# Fitting an antibody Fv to a Rap1a immunity protein domain

This site posed a problem of mixed chemistry. Its helices and connecting loop set arginines and glutamates among small nonpolar patches, so a binder had to cover hydrophobic surface without stranding charged groups. The target was a Rap1a immunity protein domain-containing protein from candidate phyla bacteria.

Target sequence: MKKVYGYVALACVVLAAGEAAAITGNDYQRLTPQERAMYVAGTLEGWIVADTVMRARPSAMFSTTFGQIVRCVSGRLSTAEVRTLVDRFVSRNPGERKQDMGQLVLLALDEACRK

Starting Fv: VH: QVQLQQSGAELVKPGASVKLSCKASGYDFDIYVMYWVKQRPGQGLEWIGEIEAEEGLTNFNEKFKSKATLTVDKSSSTAYMQLSSLTSEDSAVYYCTRINFDEYWGQGTLVTVSA VL: DIQMTQSPASLSVSVGETVTITCRASENIYRLLAWYQQKQGKSPQLLVYAADELEDGVPSRFSGSGSGTQYSLKINSLQSEDFGSYYCQHHSAFTRTFGGGTKLEIK

Backbone model:
């Protein structure tokens, strides 16, 4: 009971703080594997919903790299696979760790989705 | 070339346990998620669960959470699934699979539970 | 848990006919749906991902469609190599669910 409540409270606090300010690659690396999985799940869910809304009202943005990346990973990759790709990207690119994690997730998936 | 080589057929008694193996080659085992799928004769496909090799994180179909245990041995690039407390309902072909931009399936392992 | 209801369970058709197989999800799955083909004695093969994206090498007579809770796989001008079983699959952040399958048989 006590340990379960502690983990839930920690996860809620981390997610709320992240929404108030973007976390960086350095912040991401200090998260546990489970916390990184939750971060990636939340990011992808938001992007999938955003892509769905944007497809209902087509714009030049859907011909961009962002829309193509979201659709590339949608329905093909689990959160665990995306987290692994993102973890590896952040690890291999120490000079990029100052950037916001949203940017780093996008760069990681762009690399993975290129032919 | 990517290969997923599964262990040979098993004939086991009710109540026993069995450990199936899936040896991967031709790709970086640590990056990708391994999935396990059940198919009873003449029946459909059921997802059992998944394991990512880097951190050992698992996700399960709730139906199989107490039935199956997933592990990996990174040094041999081998994934394992242990099935416990076997009943006739566990008689099936079990596949390991890596689903990423290029899909790969093992050849399947037939498990027959017979009194 | 998200439930996937696939229909029909089986279908007898002739070469050259057009076939539609459907999957209904118990809640919005945001086009996170794939279609698989399994020929007898073989492992499943991916046909369509993200509801309507054709996997490389899959013939253009296959097409996927749908949004929200309703999805379909259509096979135009059925060929003899298309007989077998078809499965939809949804995956969420943490789970995967197959539909019950559709066995496509030659009439």
């Amino acid at each position: 009971m006590k340990k379960v409540y502690g983990y839930v409270a920690l996860a809620c606090v981390v997610l709320a703080a992240g929404e108030a300010a973007a976390i960086t690659g350095n912040d991401y690396q200090r998260l546990t594997p489970q916390e990184r999985a939750m971060y990636v799940a939340g990011t992808l869910e938001g992007w999938i919903v955003a892509d769905t809304v944007m497809r209902a009202r087509p714009s030049a943005m859907f011909s961009t790299t962002f829309g193509q990346i979201v659709r590339c990973v949608s329905g093909r990759l689990s959160t665990a696979e995306v987290r692994t790709l993102v973890d590896r990207f952040v690890s291999r690119n120490p000079g990029e760790r100052k950037q916001d994690m949203g940017q780093l997730v996008l760069l990681a998936l762009d690399e993975a989705c290129r032919k | 070339q990517v290969q997923l080589q599964q262990s040979g057929a098993e004939l086991v008694k009710p109540g026993a346990s069995v450990k199936l193996s899936c040896k991967a080659s031709g790709y970086d085992f640590d990056i990708y998620v391994m999935y396990w799928v059940k198919q009873r004769p003449g029946q459909g496909l059921e997802w059992i669960g998944e394991i990512e090799a880097e951190e050992g994180l698992t996700n399960f179909n709730e139906k199989f959470k107490s039935k199956a245990t997933l592990t990996v041995d990174k040094s041999s690039s081998t994934a394992y699934m242990q099935l416990s407390s076997l009943t006739s309902e566990d008689s099936a072909v079990y596949y390991c699979t890596r689903i990423n931009f290029d899909e790969y399936w093992g050849q399947g392992t037939l498990v027959t539970v017979s009194a | 848990d998200i439930q996937m209801t696939q229909s029909p369970a089986s279908l007898s058709v002739s070469v050259g006919e057009t076939v539609t197989i459907t999957c209904r999800a118990s809640e919005n799955i945001y086009r996170l749906l794939a279609w698989y083909q399994q020929k007898q004695g073989k492992s499943p093969q991916l046909l369509v991902y993200a509801a309507d994206e054709l996997e490389d090498g899959v013939p253009s007579r296959f097409s996927g469609s749908g949004s929200g809770t309703q999805y379909s796989l259509k096979i135009n001008s059925l060929q003899s190599e298309d007989f077998g079983s078809y499965y939809c699959q949804h995956h969420s952040a943490f789970t995967r669910t197959f539909g019950g399958g559709t066995k496509l048989e030659i009439k």

All structures and binding effects here came from computation, and none was measured. Numbering is sequential along each chain. Binder residues are marked heavy or light, and unmarked residues belong to the target. Each variant was built on the current lead, initially the starting Fv, and compared with it.

## Heavy E52N, E55W and N100D

This variant was a much poorer predicted binder. In CDR-H2, heavy Glu52 and Glu55 had formed salt bridges with Arg83 and Arg36, which neither asparagine nor tryptophan can do. In CDR-H3, aspartate added charge where heavy Asn100 had grazed Arg76 and Leu77. Losing the ion pairs was a plausible cause, but no reliable pose emerged to show the new contacts.

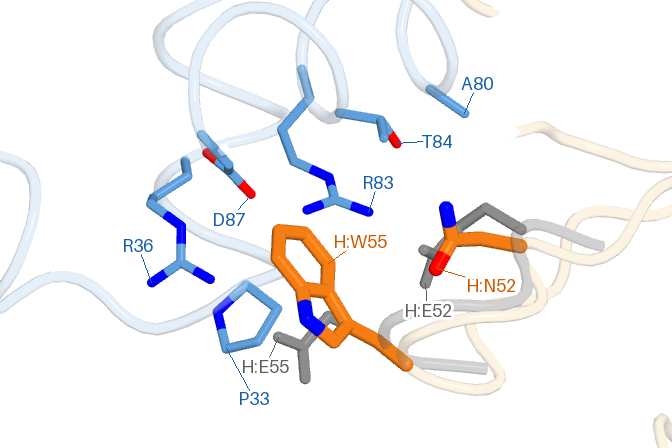
Heavy E55W and E52N, laid onto the earlier design's pose near Pro33, Arg36 and Arg83, with old side chains gray, new ones orange and target residues blue. Dashes in these pictures mark polar contacts in a single prediction; the text counts only contacts that most of the models share.

## Heavy L57E and F101V, light Y49W

The predicted effect was strongly negative, and the binding mode became uncertain. Heavy Phe101 had nestled among Cys72, Arg76, Leu77, Ala112 and Cys113, a patch valine probably could not span. Glutamate also put charge where heavy Leu57 had met Pro33, and tryptophan enlarged light Tyr49, a framework residue beside Arg76. Any of these could have contributed.

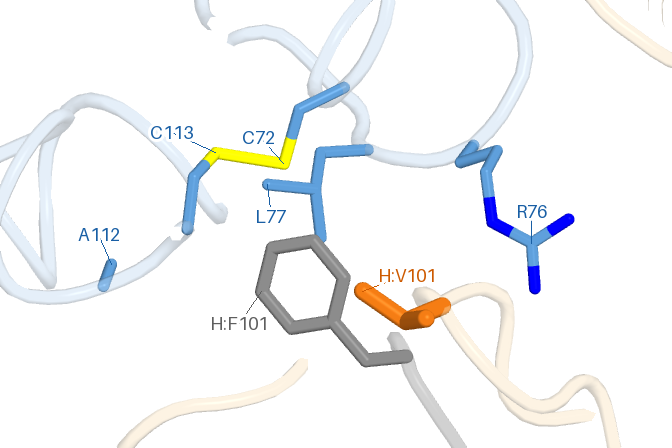
Heavy F101V beside Cys72, Arg76, Leu77, Ala112 and Cys113.

## Light S92D and A93S

These CDR-L3 replacements gave a better predicted binder, which became the current lead. Light Ala93 had hydrogen-bonded to Thr79 through its backbone. Serine kept that bond and added hydroxyl bonds to Glu45 and Thr79, a likely source of the gain. Light position 92 made no steady contact before or after, although its contribution was not isolated. Elsewhere, light Glu53 gained a salt bridge with Arg71.

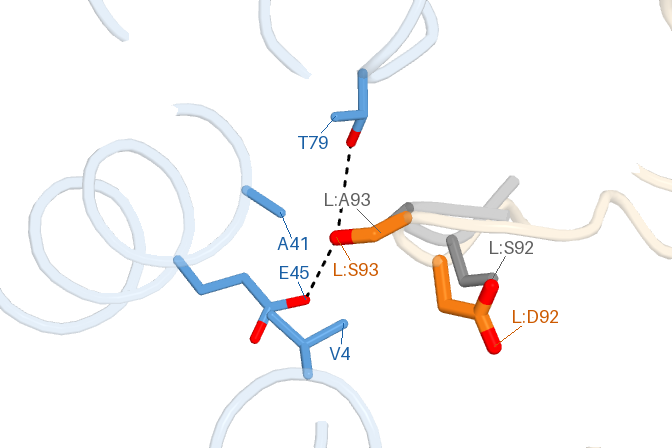
Light A93S and S92D with Val4, Ala41, Glu45 and Thr79.

## Heavy F101W, light R31K

The pair made a poorer predicted binder, with no dependable pose. Tryptophan may have been too large for the patch heavy Phe101 occupied between Cys72, Leu77 and Ala112. In CDR-L1, light Arg31 had lain against the like-charged Arg55, and lysine retained that positive charge.

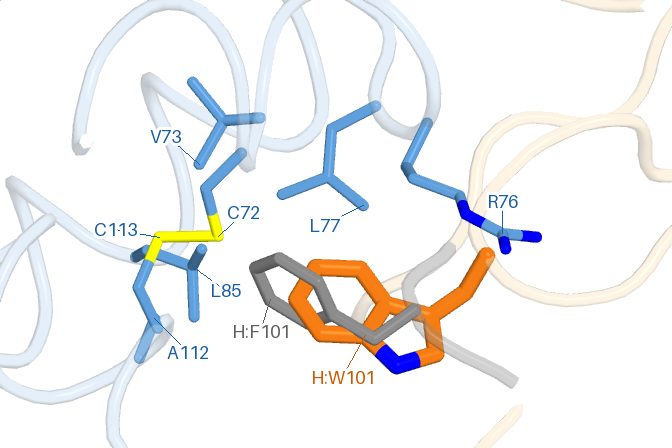
Heavy F101W among Cys72, Arg76, Leu77, Leu85 and Ala112.

## Heavy L57F and N100H, light F94V

Here the predicted effect was large and negative. Heavy Leu57 had rested on Pro33, heavy Asn100 on Leu77, and light Phe94 on Val4 and Met38. The heavy replacements introduced rigid rings, while the light one removed a ring. Without a trustworthy pose, crowding could not be distinguished from lost packing.

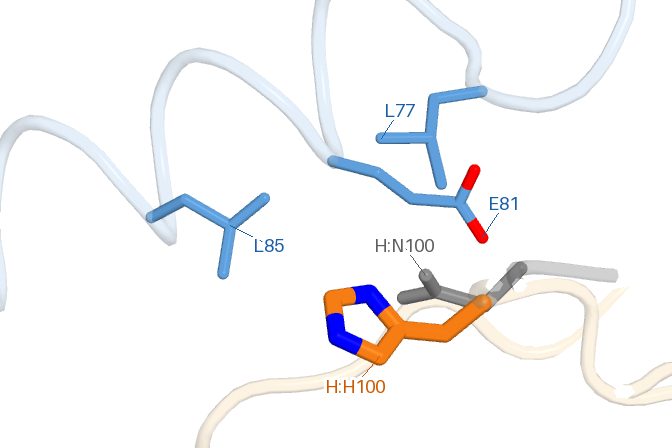
Heavy N100H near Leu77, Glu81 and Leu85.

## Light Y30G and L32F

Predicted binding was much poorer, and the Fv could not be placed with confidence. Light Tyr30 had covered Met1 and Val49, whereas glycine offers no side chain and loosens a loop. Light Leu32 had fitted against Ile48 and Ser74, where phenylalanine may have needed more room.

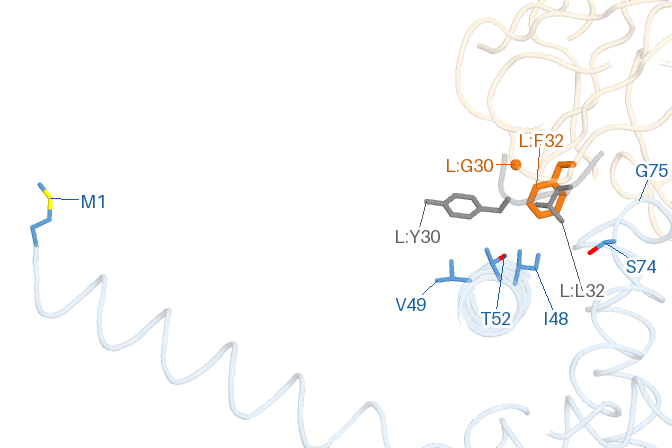
Light L32F and Y30G with Met1, Ile48, Val49 and Ser74.

## Heavy I99L and D102E, light F94G

This combination had a strongly negative predicted effect and left the pose unresolved. The heavy replacements were conservative, at CDR-H3 positions that only brushed the target around Arg76. Removing the light Phe94 ring from Val4 and Met38 seemed the likelier cause, consistent with the variant carrying valine there, though neither tested it alone.

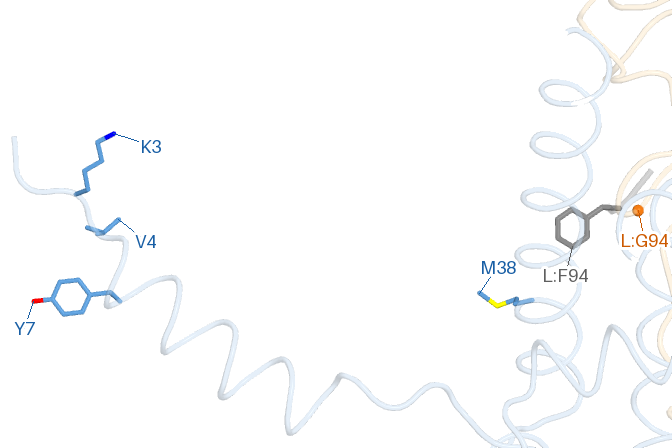
Light F94G near Lys3, Val4, Tyr7 and Met38.

## Light Y49S, E53Y and S93N

The result was a far poorer predicted binder without a settled pose. The replacements removed the light Tyr49 ring from Arg76, the light Glu53 charge from Arg71, and the light Ser93 hydroxyl from Glu45 and Thr79. Asparagine can hydrogen-bond too, but its longer reach may not have suited those partners.

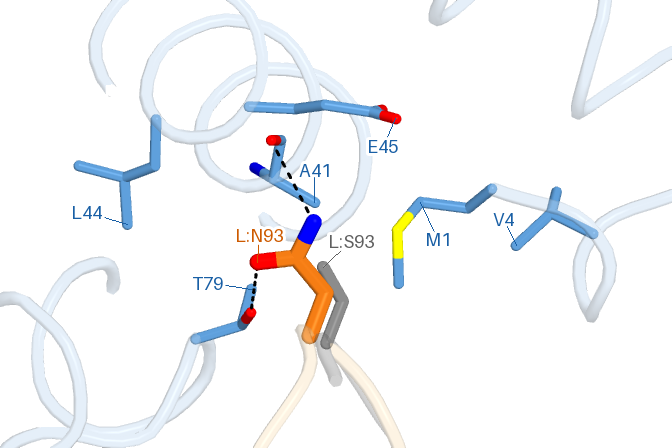
Light S93N beside Ala41, Leu44, Glu45 and Thr79.

## Heavy I31W, light A34Y

Again the predicted effect was sharply negative. Heavy Ile31, in CDR-H1, had leaned on Thr84 and Arg88, while light Ala34 had no steady target contact. Both replacements added considerable bulk, which might have crowded the interface or the Fv itself; the modelled complex was too uncertain to say.

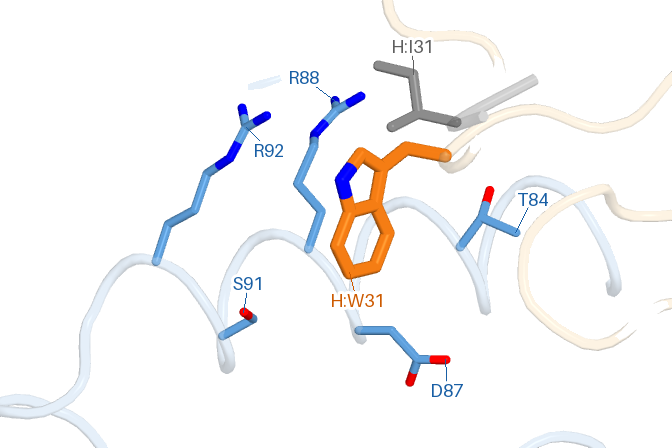
Heavy I31W near Thr84, Asp87, Arg88 and Ser91.

## Heavy I31L and V33M

Although both positions stayed hydrophobic, the variant was a much poorer predicted binder and lacked a credible pose. Heavy Ile31 had lain on Thr84 and Arg88, and heavy Val33 on Ala80 and Glu81. Both replacements gave up β-branching, and methionine added length, so shape may have mattered against this helix.

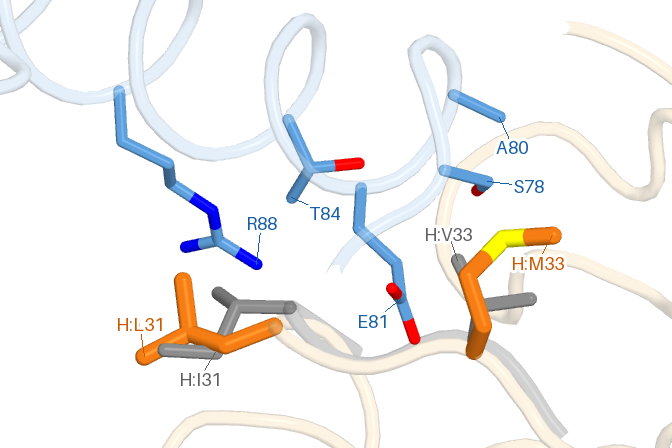
Heavy V33M and I31L facing Ala80, Glu81, Thr84 and Arg88.

## Heavy Y35G and I99R, light R31L

The predicted effect was positive, and this variant became the current lead. Heavy Arg99 hydrogen-bonded to the Arg76 backbone, where isoleucine had made only glancing contact. Light Leu31 scarcely reached Thr52 and Arg55, but it removed the positive charge beside Arg55. These gains apparently outweighed the loss of heavy Tyr35's hydrogen bonds to Ser78 and Glu81, and of the salt bridges from heavy Glu54 to Arg88 and light Glu53 to Arg71.

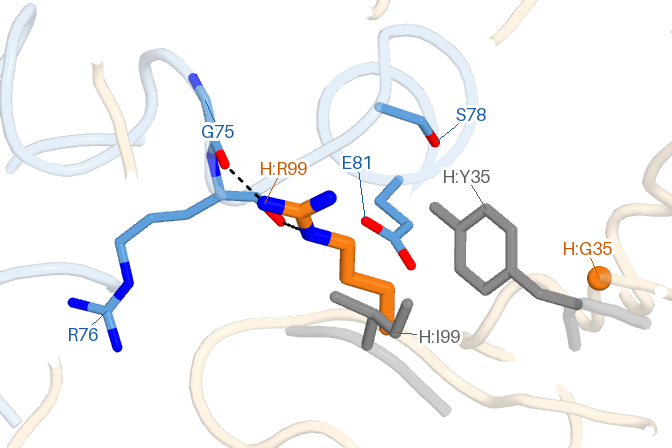
Heavy I99R and Y35G with Gly75, Arg76, Ser78 and Glu81.

## Heavy V33T and R99T

Together these made a poorer predicted binder. Heavy Thr33 hydrogen-bonded to Glu81 but lost valine's packing on Ala80, and heavy Thr99 merely skimmed Arg76, giving up arginine's bond to its backbone. Heavy Glu54 regained Arg88 and light Tyr30 met Met1, so the mixed contact changes did not clearly explain the decline.

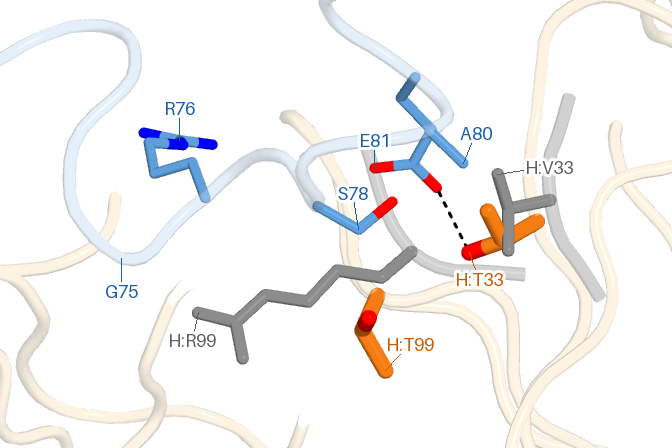
Heavy V33T and R99T near Arg76, Ser78, Ala80 and Glu81.

## Heavy F29S and R99T, light L31Y

This set gave a far better predicted binder and took over as the current lead. Light Tyr31 packed on Thr52 and Arg55, which leucine had hardly reached; an aromatic ring can lie against arginine without repelling it. Heavy Thr99 exchanged the bond to Arg76 for one to Glu81, which it had not made in the variant with heavy Thr33.

Heavy position 29 made no steady target contact before or after, but serine may have let CDR-H1 shift, since heavy Tyr32 now packed on and hydrogen-bonded to Arg88 as heavy Ile31 left it. Heavy Glu54 also paired with Arg88 again, while heavy Asn100 left Leu77. No single replacement could be given the credit.

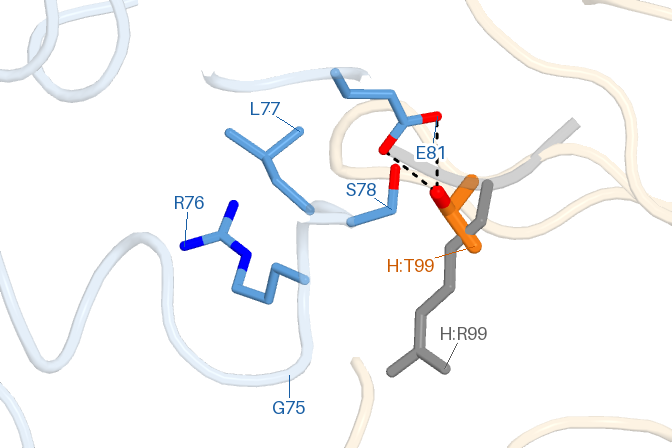
Heavy R99T with Gly75, Arg76, Leu77, Ser78 and Glu81.

## Heavy V33T and G35Y, light T95S

The predicted effect was essentially neutral, so the current lead stood. Heavy Thr33 traded packing on Ala80 and Glu81 for hydrogen bonds to Ser78 and, through its backbone, Glu81. The restored heavy Tyr35 found no steady contact, nor did either residue at light position 95. Arg88 lost heavy Tyr32 but gained a salt bridge with heavy Asp30, perhaps an even exchange.

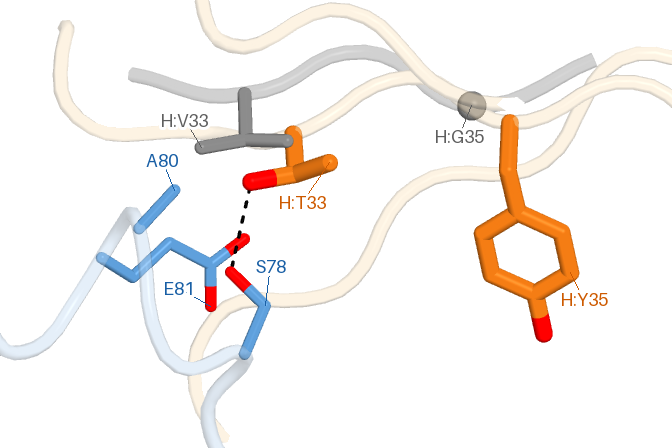
Heavy V33T and G35Y near Ser78, Ala80 and Glu81.

## Heavy Y32R, light Y31R and Y49A

This variant was a poorer predicted binder. Heavy Arg32 still touched Arg88 but replaced a hydrogen bond with like charge, and light Arg31 brought like charge back to Arg55 in place of packing. Light Ala49 kept contact with Arg76 but lost Gly75. Heavy Glu54 also released Arg88, and heavy Phe101 released Arg76. Repulsion probably contributed, and new salt bridges from heavy Asp30 to Arg88 and light Glu53 and Glu55 to Arg76 did not offset the losses.

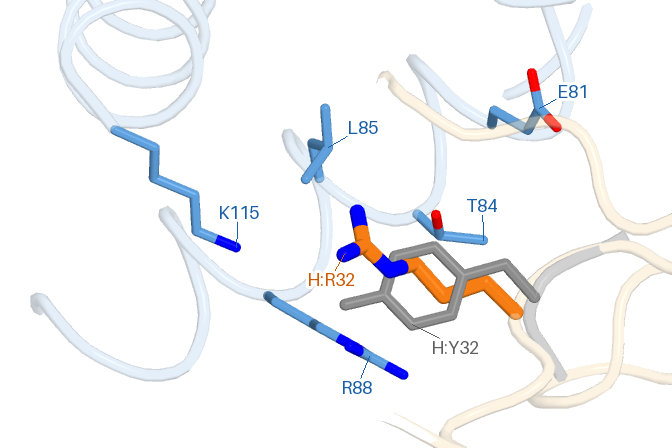
Heavy Y32R near Glu81, Thr84, Leu85 and Arg88.

## The best design

The best design carried heavy F29S, Y35G and I99T with light R31Y, S92D and A93S. It was a far better predicted binder than the starting Fv, with a confidently modelled interface.

Its sequence: VH: QVQLQQSGAELVKPGASVKLSCKASGYDSDIYVMGWVKQRPGQGLEWIGEIEAEEGLTNFNEKFKSKATLTVDKSSSTAYMQLSSLTSEDSAVYYCTRTNFDEYWGQGTLVTVSA VL: DIQMTQSPASLSVSVGETVTITCRASENIYYLLAWYQQKQGKSPQLLVYAADELEDGVPSRFSGSGSGTQYSLKINSLQSEDFGSYYCQHHDSFTRTFGGGTKLEIK

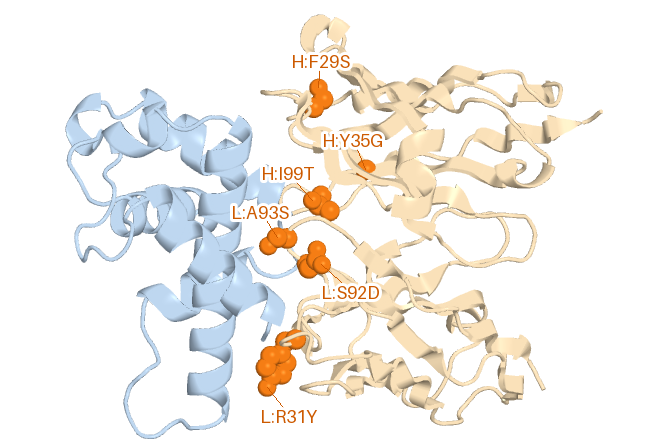
The whole final complex, with the target pale blue, the binder pale orange and side chains that differ from the start as orange spheres.

## What this target wants from a binder

The predictions favored meeting the target's basic residues with acids or tyrosines. Heavy Glu52, Glu54 and Glu55 paired with Arg83, Arg88 and Arg36, and light Asp92 ultimately reached Lys3. Heavy Tyr32 lay on Arg88, light Tyr31 on Arg55 and light Tyr49 on Arg76. The target's glutamates appeared to suit small hydroxyl side chains, with light Ser93 at Glu45 and heavy Thr99 at Glu81.

On the nonpolar patches, the predictions favored keeping size and shape: heavy Phe101 between Cys72, Leu77 and Ala112, light Phe94 on Tyr7, Met38 and Ala41, light Tyr30 on Val49, light Leu32 on Ile48 and heavy Leu57 on Pro33. Heavy position 33 seemed to suit a small branched residue.

They disfavored positive charge beside Arg55 or Arg88, removal of the CDR-H2 acids, shrinking the packed aromatics and adding bulk at close-fitting positions. Because every variant combined replacements, these preferences remained inferences about individual positions.